Q: The target is the bacterial UPF0235 protein B5V00_15990, and the binder is a nanobody.

Target sequence: MPCLQSTADGVVLAILVQPRASRNQLVGMQGNELKVRLTSPPVEGAANKLCGRFFSKLFGIARGQVELIAGDKSRHKRLLLHGVSESDARRVLSEYLPSDS

Starting design: EVQLVESGGGLVQPGGSLRLSCAASGFSFFDDIYIGWVRRAPGKGEELVARIVPSLDLTSYADSVKGRFTISADISKNTAYLQMNSLRVEDTAVYYCAKAKNDLASSPDYYDYWGQGTLVTVSS

In silico complex, binder last:
Amino acid sequence: MPCLQSTADGVVLAILVQPRASRNQLVGMQGNELKVRLTSPPVEGAANKLCGRFFSKLFGIARGQVELIAGDKSRHKRLLLHGVSESDARRVLSEYLPSDS
Amino acid sequence: EVQLVESGGGLVQPGGSLRLSCAASGFSFFDDIYIGWVRRAPGKGEELVARIVPSLDLTSYADSVKGRFTISADISKNTAYLQMNSLRVEDTAVYYCAKAKNDLASSPDYYDYWGQGTLVTVSS
């Protein structure tokens, strides 16, 4: 998947955040990014905090294992998932995405 | 003490619908926790059919029930639901509501608190 990049510490997930959604939802791939709808208001740090909560539960890892490494003030974010392999991340994402992903 | 109480099981014809409820106590749906529905049929193993993190509205379904079952929750009532539509004979099982121990919740092995179960029978 183009949104995943293996590293020595885990896998980097590239996401595109759509805020102000009525519910949290994985939408699908948009270019090389995983598009995700989040309920976060446009309040400083709210989207970043919700990303940590959402993706830690999605991947079944502790909150501290999800590190925002780029995009602090951008809808284009990169998250390092510590201790997660690219193959495991691909398997998890296929479970939540619509068919054909 | 963590408790989960299921209700809503019964006898229904194929193609019919049932809605299961799971009233939880001893923990809060405001916390980021997984609640799952696991079913057990005679001669078959356990199958996690759906799970939700109510605080995040993060849901997942087994392939066997996608498009037919919907898991939901009412956080203020600390209650989870499983809406089962287009029921089939193979959906016949005892359905359990369960709470995950930690961040992992993708299989029945990760659930450490279970209700007593509610029987769903789908038969002509």

How does this design sit on the target?

A: All structures and binding effects here are predictions, with no binder made or tested. Numbering runs sequentially along each chain, without an antibody scheme.

All three binding loops meet at target Lys57, in a helix. From CDR1, Asp32 and Tyr34 rest against it and form hydrogen bonds involving backbone atoms, while Asp103 in CDR3 pairs with its charge. In CDR2, the binder's Leu56 and Leu58 lie against target Phe54 and Lys57, and its Ser60 hydrogen-bonds to target Glu95. This design is the first baseline, the best so far against which a mutant is compared.

Q: Binder Leu56 touches target Arg53, Phe54 and Lys57, with a backbone hydrogen bond to Asn24, while binder Asn102 just grazes that lysine. What does Leu56Tyr/Asn102Tyr do?

A: Predicted affinity falls sharply, and the mutant cannot be placed reliably on the target. A tyrosine ring may be too bulky for the leucine's space, but either change could be responsible.

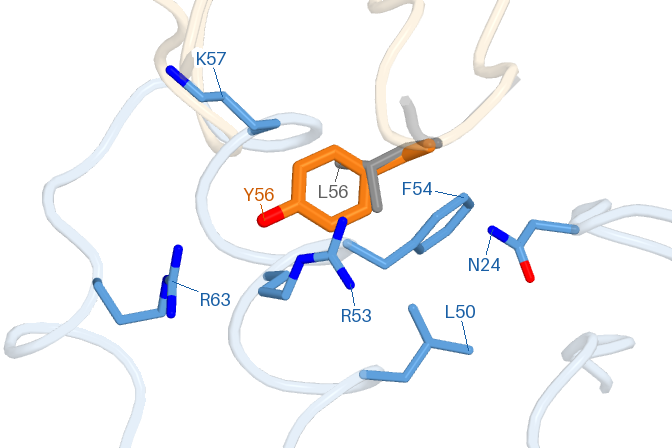
Leu56Tyr is overlaid on the earlier pose near target Arg53, Phe54 and Lys57, with the old side chain gray, the new one orange and target residues blue. Each close-up shows one of several predicted models, with close polar atoms joined by dashes; the text goes by what most predictions agree on, which may be fewer bonds.

Q: Binder Ser55 only brushes target Arg53. How does Ser55Asp fare?

A: It scores far below the baseline, with no dependable binding position. Aspartate beside arginine looks attractive, and the contacts do not explain the loss. Repulsion from the binder's nearby Asp57 is one possibility.

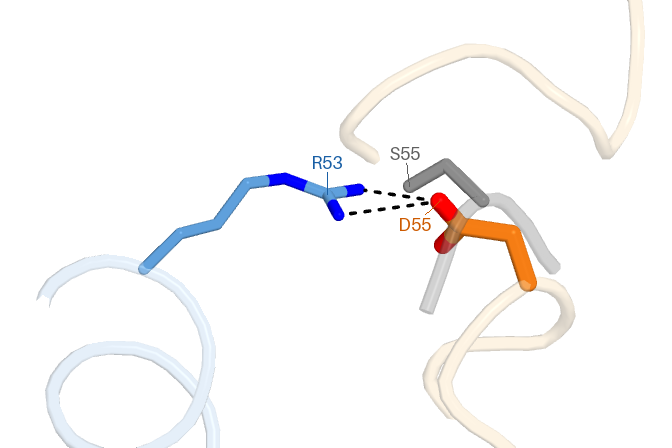
Ser55Asp is shown beside target Arg53.

Q: What about Leu56Ile, which keeps a hydrocarbon against target Arg53, Phe54 and Lys57?

A: This mutant is expected to be a much weaker binder, and its placement is uncertain. Isoleucine matches leucine in size but branches closer to the backbone, so shape appears to matter here.

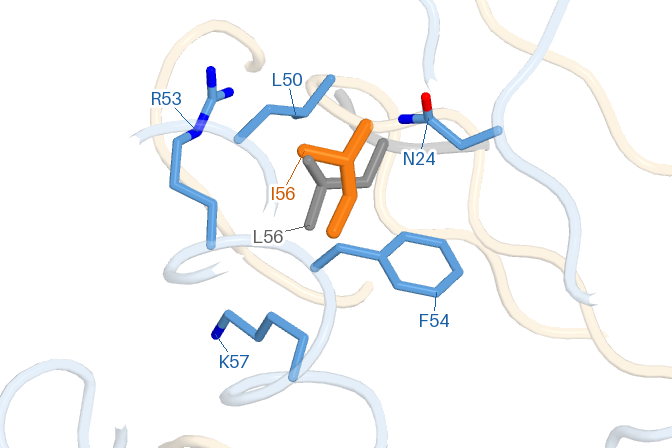
Leu56Ile appears among target Leu50, Arg53, Phe54 and Lys57.

Q: Leu56Gln/Asp103Trp changes that same leucine along with the aspartate that forms a salt bridge to target Lys57 and touches Gly60 and Ile61. What follows?

A: A large predicted loss, with no clear arrangement of the complex. Putting a polar amide beside target Phe54 and removing a salt bridge could each be costly, and their effects cannot be separated.

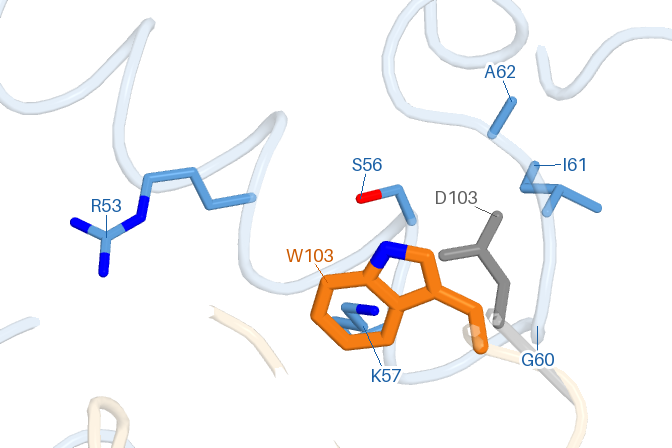
Asp103Trp is overlaid on the earlier pose near target Lys57, Gly60 and Ile61.

Q: And Leu56Val, offering a smaller side chain to target Arg53, Phe54 and Lys57?

A: It is predicted to be severely damaging, leaving no trustworthy fit. Valine branches early, as isoleucine does, and probably also lacks the reach to cover this part of the helix.

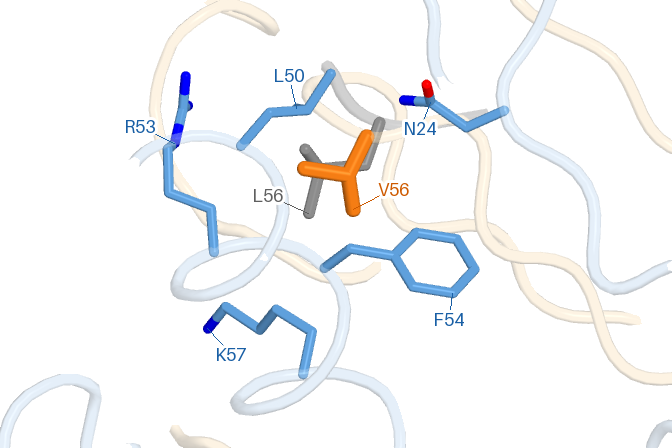
Leu56Val is drawn with target Arg53, Phe54 and Lys57.

Q: Two of that leucine's partners, target Arg53 and Lys57, are positive. What happens with Leu56Glu?

A: Predicted affinity falls steeply, and no settled complex emerges. Arginine and lysine carry their charges on long hydrocarbon stems. Together with target Phe54, those stems may form a greasy surface where a carboxylate would lose its water with little in return.

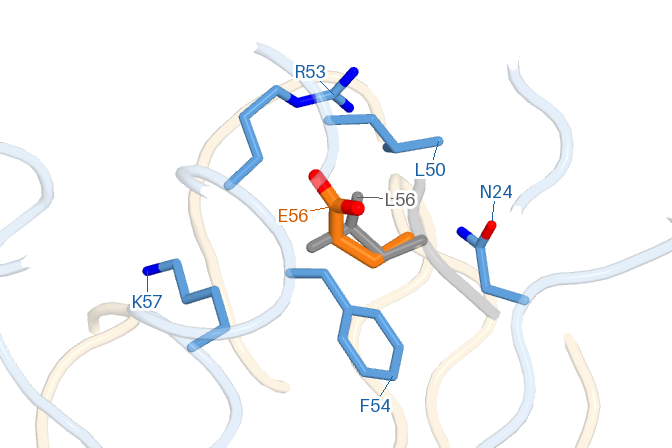
Leu56Glu is overlaid on the earlier pose beside target Arg53, Phe54 and Lys57.

Q: Binder Arg51 and Asn102 make only glancing contact, with target Glu95 and Lys57 respectively. How does Arg51Trp/Asn102Tyr compare?

A: It scores far below the baseline, and where it would sit is unclear. The large rings might crowd the interface. Asn102Tyr has now appeared in two mutants with heavy predicted losses, but never alone, so it cannot take the blame.

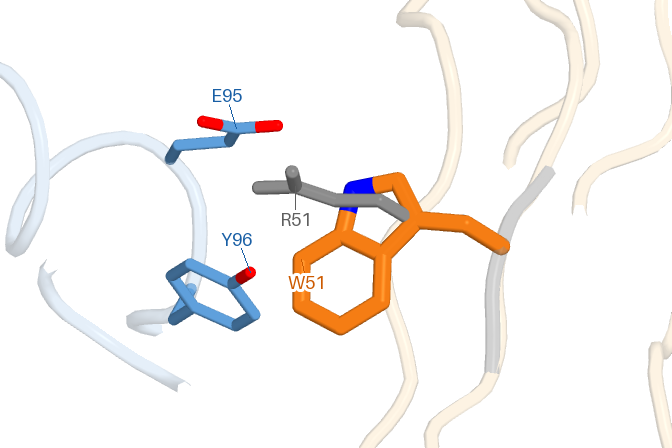
Arg51Trp is overlaid on the earlier pose near target Glu95 and Tyr96.

Q: In CDR3, binder Leu104 lightly touches target Gly60. What does Leu104Arg do?

A: Predicted affinity rises, and this mutant becomes the baseline. The arginine also just skims Gly60, so its contacts do not explain the gain. A charged side chain may simply suit the watery edge of the interface better.

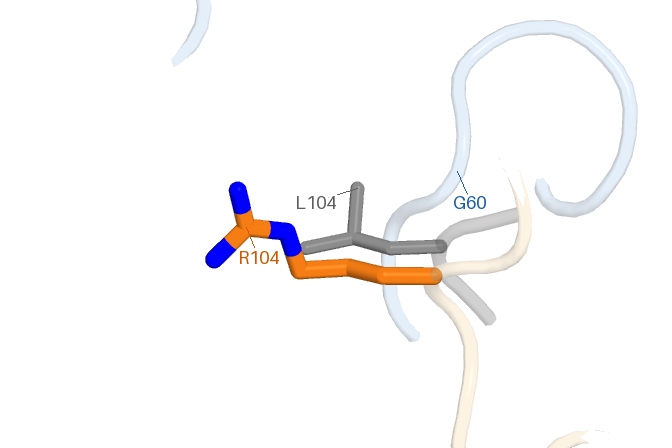
Leu104Arg is shown next to target Gly60.

Q: With Arg104 kept, Ser55Leu/Asp103Tyr replaces the serine grazing target Arg53 and the aspartate that pairs with target Lys57 and touches Ile61. What is the result?

A: The mutant is expected to be a far weaker binder, with no reliable position. Like the earlier mutant containing Asp103Trp, it gives up the salt bridge, though extra bulk at binder position 55 could matter too.

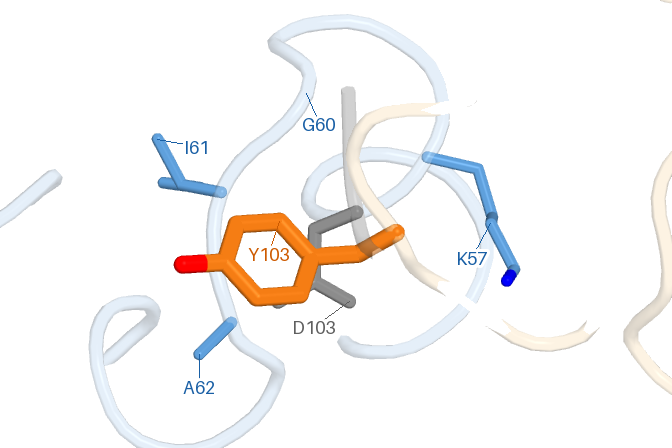
Asp103Tyr appears with target Lys57, Gly60, Ile61 and Ala62.

Q: Binder Tyr34 lies along target Lys57 and hydrogen-bonds to its backbone. Binder Leu58 meets the target's Phe54, Lys57 and its own Leu58. What about Tyr34Arg/Leu58Val?

A: The pair is predicted to be very damaging, and the complex is poorly defined. Arginine would bring positive charge close to the lysine, while valine would shorten a hydrophobic contact. Either or both may hurt.

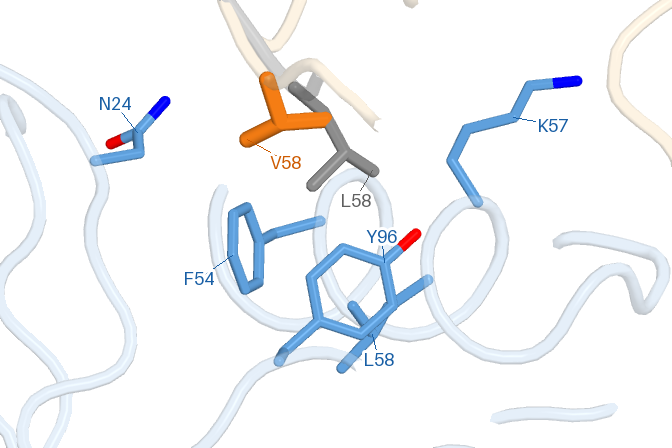
Leu58Val is overlaid on the earlier pose near target Phe54, Lys57, Leu58 and Tyr96.

Q: How does Leu58Thr do alone, at that same patch of target Phe54, Lys57 and Leu58?

A: It brings a large predicted loss and no convincing placement. Threonine is shorter and carries a hydroxyl, so it probably covers this nonpolar patch poorly.

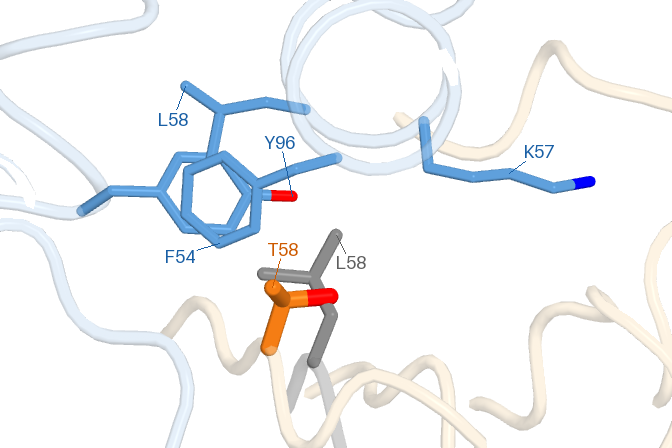
Leu58Thr is drawn among target Phe54, Lys57, Leu58 and Tyr96.

Q: Binder Arg104 has just its faint contact with target Gly60. What does Arg104His do?

A: It is predicted to be tolerated, scoring about level with the baseline, so arginine stays. Histidine hydrogen-bonds to the backbone of Gly60, but such a bond may do little more than replace one with water.

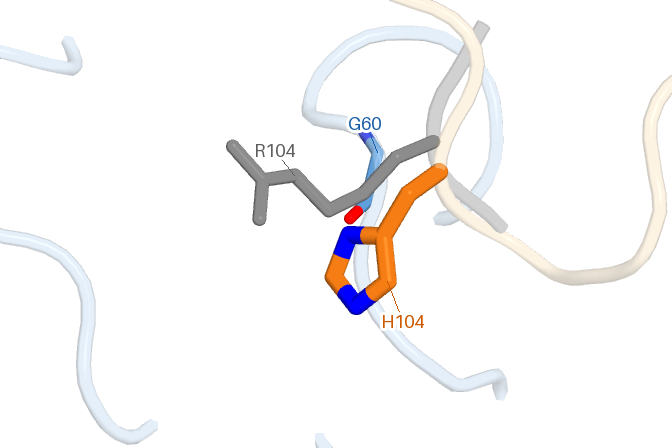
Arg104His is shown beside target Gly60.

Q: In the current baseline, binder Arg51 hydrogen-bonds to target Tyr96. What happens with Arg51Gly?

A: Predicted affinity falls. Glycine keeps no lasting contact with the target, suggesting that the arginine's reach is useful. Added backbone flexibility could also contribute.

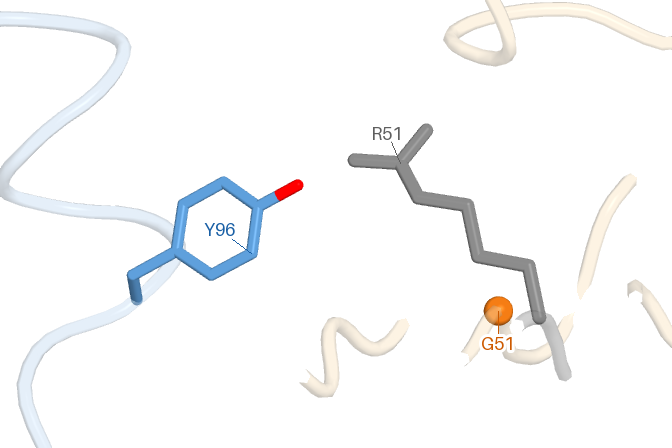
Arg51Gly appears with target Tyr96.

Q: Asn102Gly/Asp109Ser changes two CDR3 residues, the first grazing target Lys57 and the second without a consistent target contact. How does it fare?

A: The pair is predicted to be advantageous, and both changes join the baseline. Gly102 still only grazes the lysine, Ser109 finds no regular partner, and binder Asp32 loses its close packing against target Lys57. These contacts do not account for the gain. An altered loop shape or reduced negative charge might, but neither change can be credited alone.

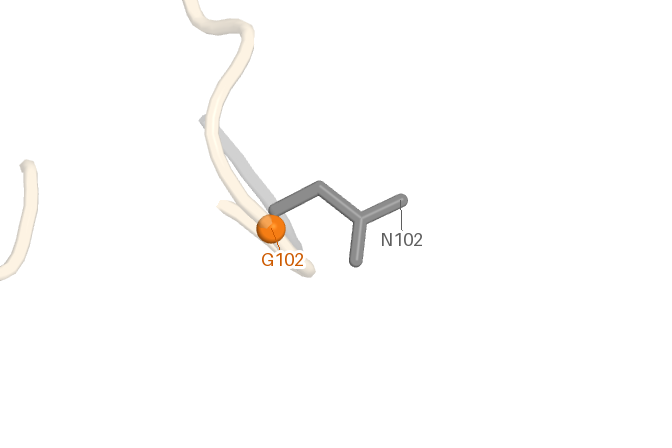
Asn102Gly is shown with no target residue near enough to draw.

Q: Binder Asp32 now has a salt bridge to target Arg53 and a backbone hydrogen bond to Lys57, while binder Thr59 brushes target Tyr96. What about Asp32Arg/Thr59Met?

A: It scores far below the baseline and has no well-defined fit. Reversing the charge opposite target Arg53 is a plausible cause, although the methionine may contribute.

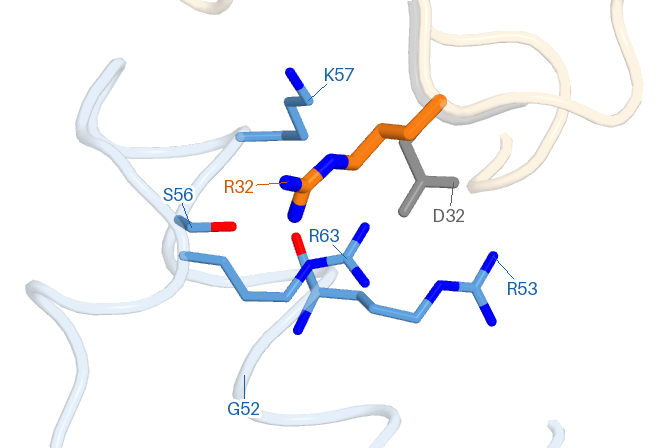
Asp32Arg is overlaid on the earlier pose near target Arg53, Lys57 and Arg63.

Q: Tyr34Val replaces the binder ring that rests on target Lys57 and hydrogen-bonds to its backbone. What is the effect?

A: A much weaker binder is expected. Valine makes no persistent target contact, probably because it lacks both the ring's reach and its hydroxyl. As a single change, this points directly to the tyrosine's importance.

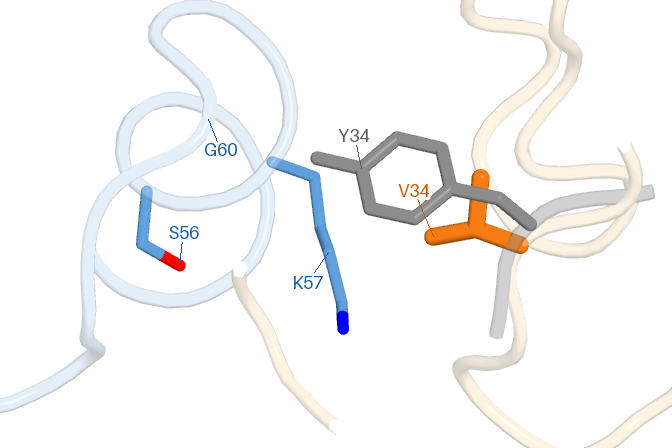
Tyr34Val is drawn with target Ser56, Lys57 and Gly60.

Q: Binder Leu58 currently touches target Phe54, Lys57, Leu58 and Tyr96, and binder Thr59 just reaches that tyrosine. How does Leu58Ile/Thr59Asp compare?

A: It scores above the baseline and replaces it. Ile58 keeps the same partners, while Asp59 lightly touches target Arg23 and Tyr96. Elsewhere, binder Arg51 gains a salt bridge to target Glu95, and binder Asp32 and Leu56 regain packing against target Lys57 and Phe54 respectively.

Isoleucine may preserve the hydrophobic cover while the loop settles differently, and aspartate may benefit from the positive Arg23 nearby. Their separate contributions are unknown.

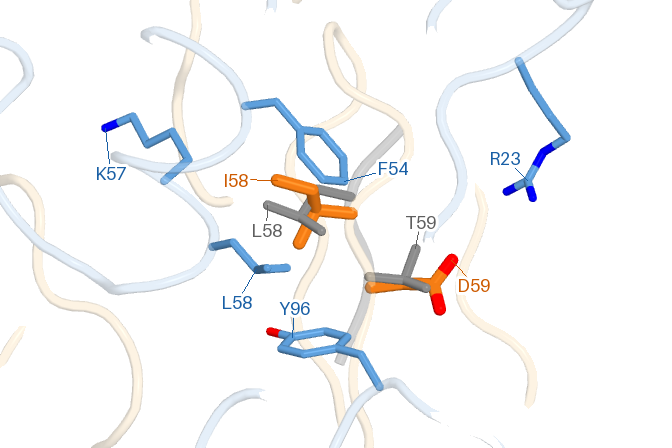
Leu58Ile/Thr59Asp appears with target Arg23, Phe54, Lys57, Leu58 and Tyr96.

Q: On this baseline, binder Arg104 still skims target Gly60. What does Arg104His do here?

A: Predicted affinity is essentially unchanged, and arginine is retained. The hydrogen bond to the Gly60 backbone appears again, which suggests that an extra bond need not bring a net benefit.

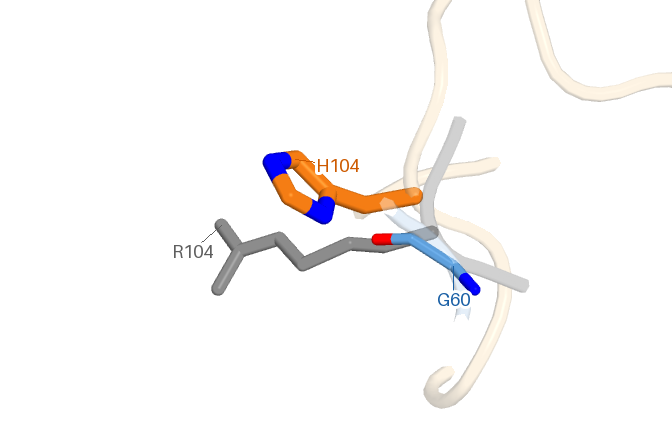
Arg104His is drawn next to target Gly60.

Q: Binder Asp57 lies against target Arg23 and Asn24, hydrogen-bonding to both the backbone and side chain of that asparagine. What about Asp57Trp?

A: The change is predicted to be damaging. Tryptophan still rests on Arg23 but loses the contacts with Asn24. Its larger surface apparently cannot make up for those hydrogen bonds.

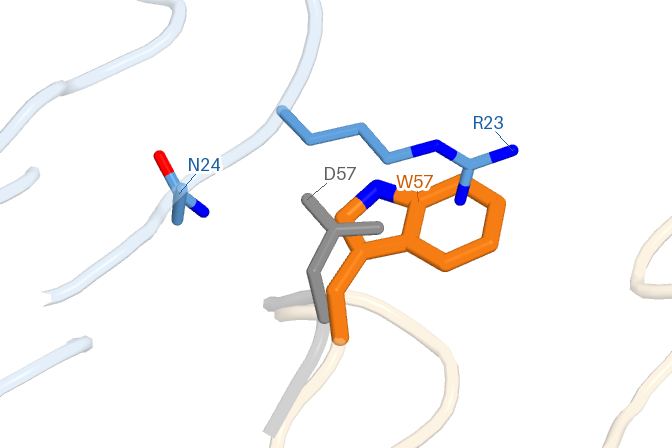
Asp57Trp is shown with target Arg23 and Asn24.

Q: Which design comes out best overall?

A: The one carrying Leu58Ile/Thr59Asp/Asn102Gly/Leu104Arg/Asp109Ser. It is expected to be a much stronger binder than the starting design, and its interface is modelled with confidence.

Final design: EVQLVESGGGLVQPGGSLRLSCAASGFSFFDDIYIGWVRRAPGKGEELVARIVPSLDIDSYADSVKGRFTISADISKNTAYLQMNSLRVEDTAVYYCAKAKGDRASSPSYYDYWGQGTLVTVSS

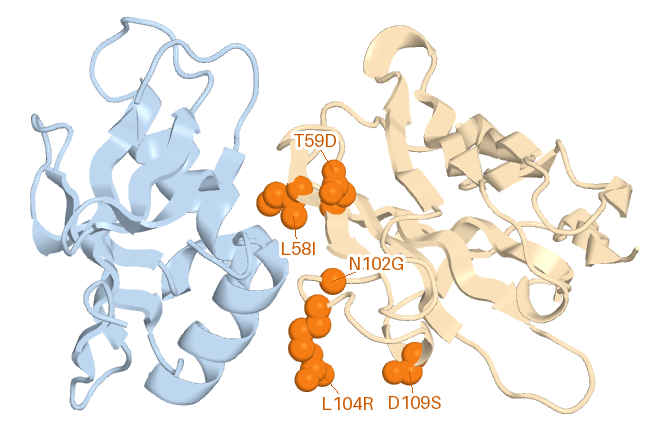
The whole final complex shows the target in pale blue and the binder in pale orange, with side chains that differ from the start as orange spheres.

Q: What does this target want from a binder?

A: The predictions favor closely fitted hydrocarbon side chains against target Phe54 and Lys57. At binder position 56 that means leucine, since even isoleucine and valine bring large predicted losses. Binder position 58 accepts leucine or, alongside Asp59, isoleucine, while the smaller, polar threonine is disfavored.

Around that center, they favor matched polar partners. Binder Tyr34 supplies a ring and a hydrogen bond at target Lys57, and binder Asp32 and Asp103 offer negative charges to target Arg53 and Lys57. Binder Asp57 hydrogen-bonds to target Asn24, while binder Arg51 and Ser60 engage target Glu95.

There is more freedom at the edge of CDR3, where arginine or histidine suits position 104 and Gly102 with Ser109 is favored as a pair. Light contact does not guarantee freedom, however, as Ser55Asp shows. The predictions argue against shortening or charging the hydrophobic center, stripping away Tyr34 or Arg51, and trading established polar contacts for bulky rings.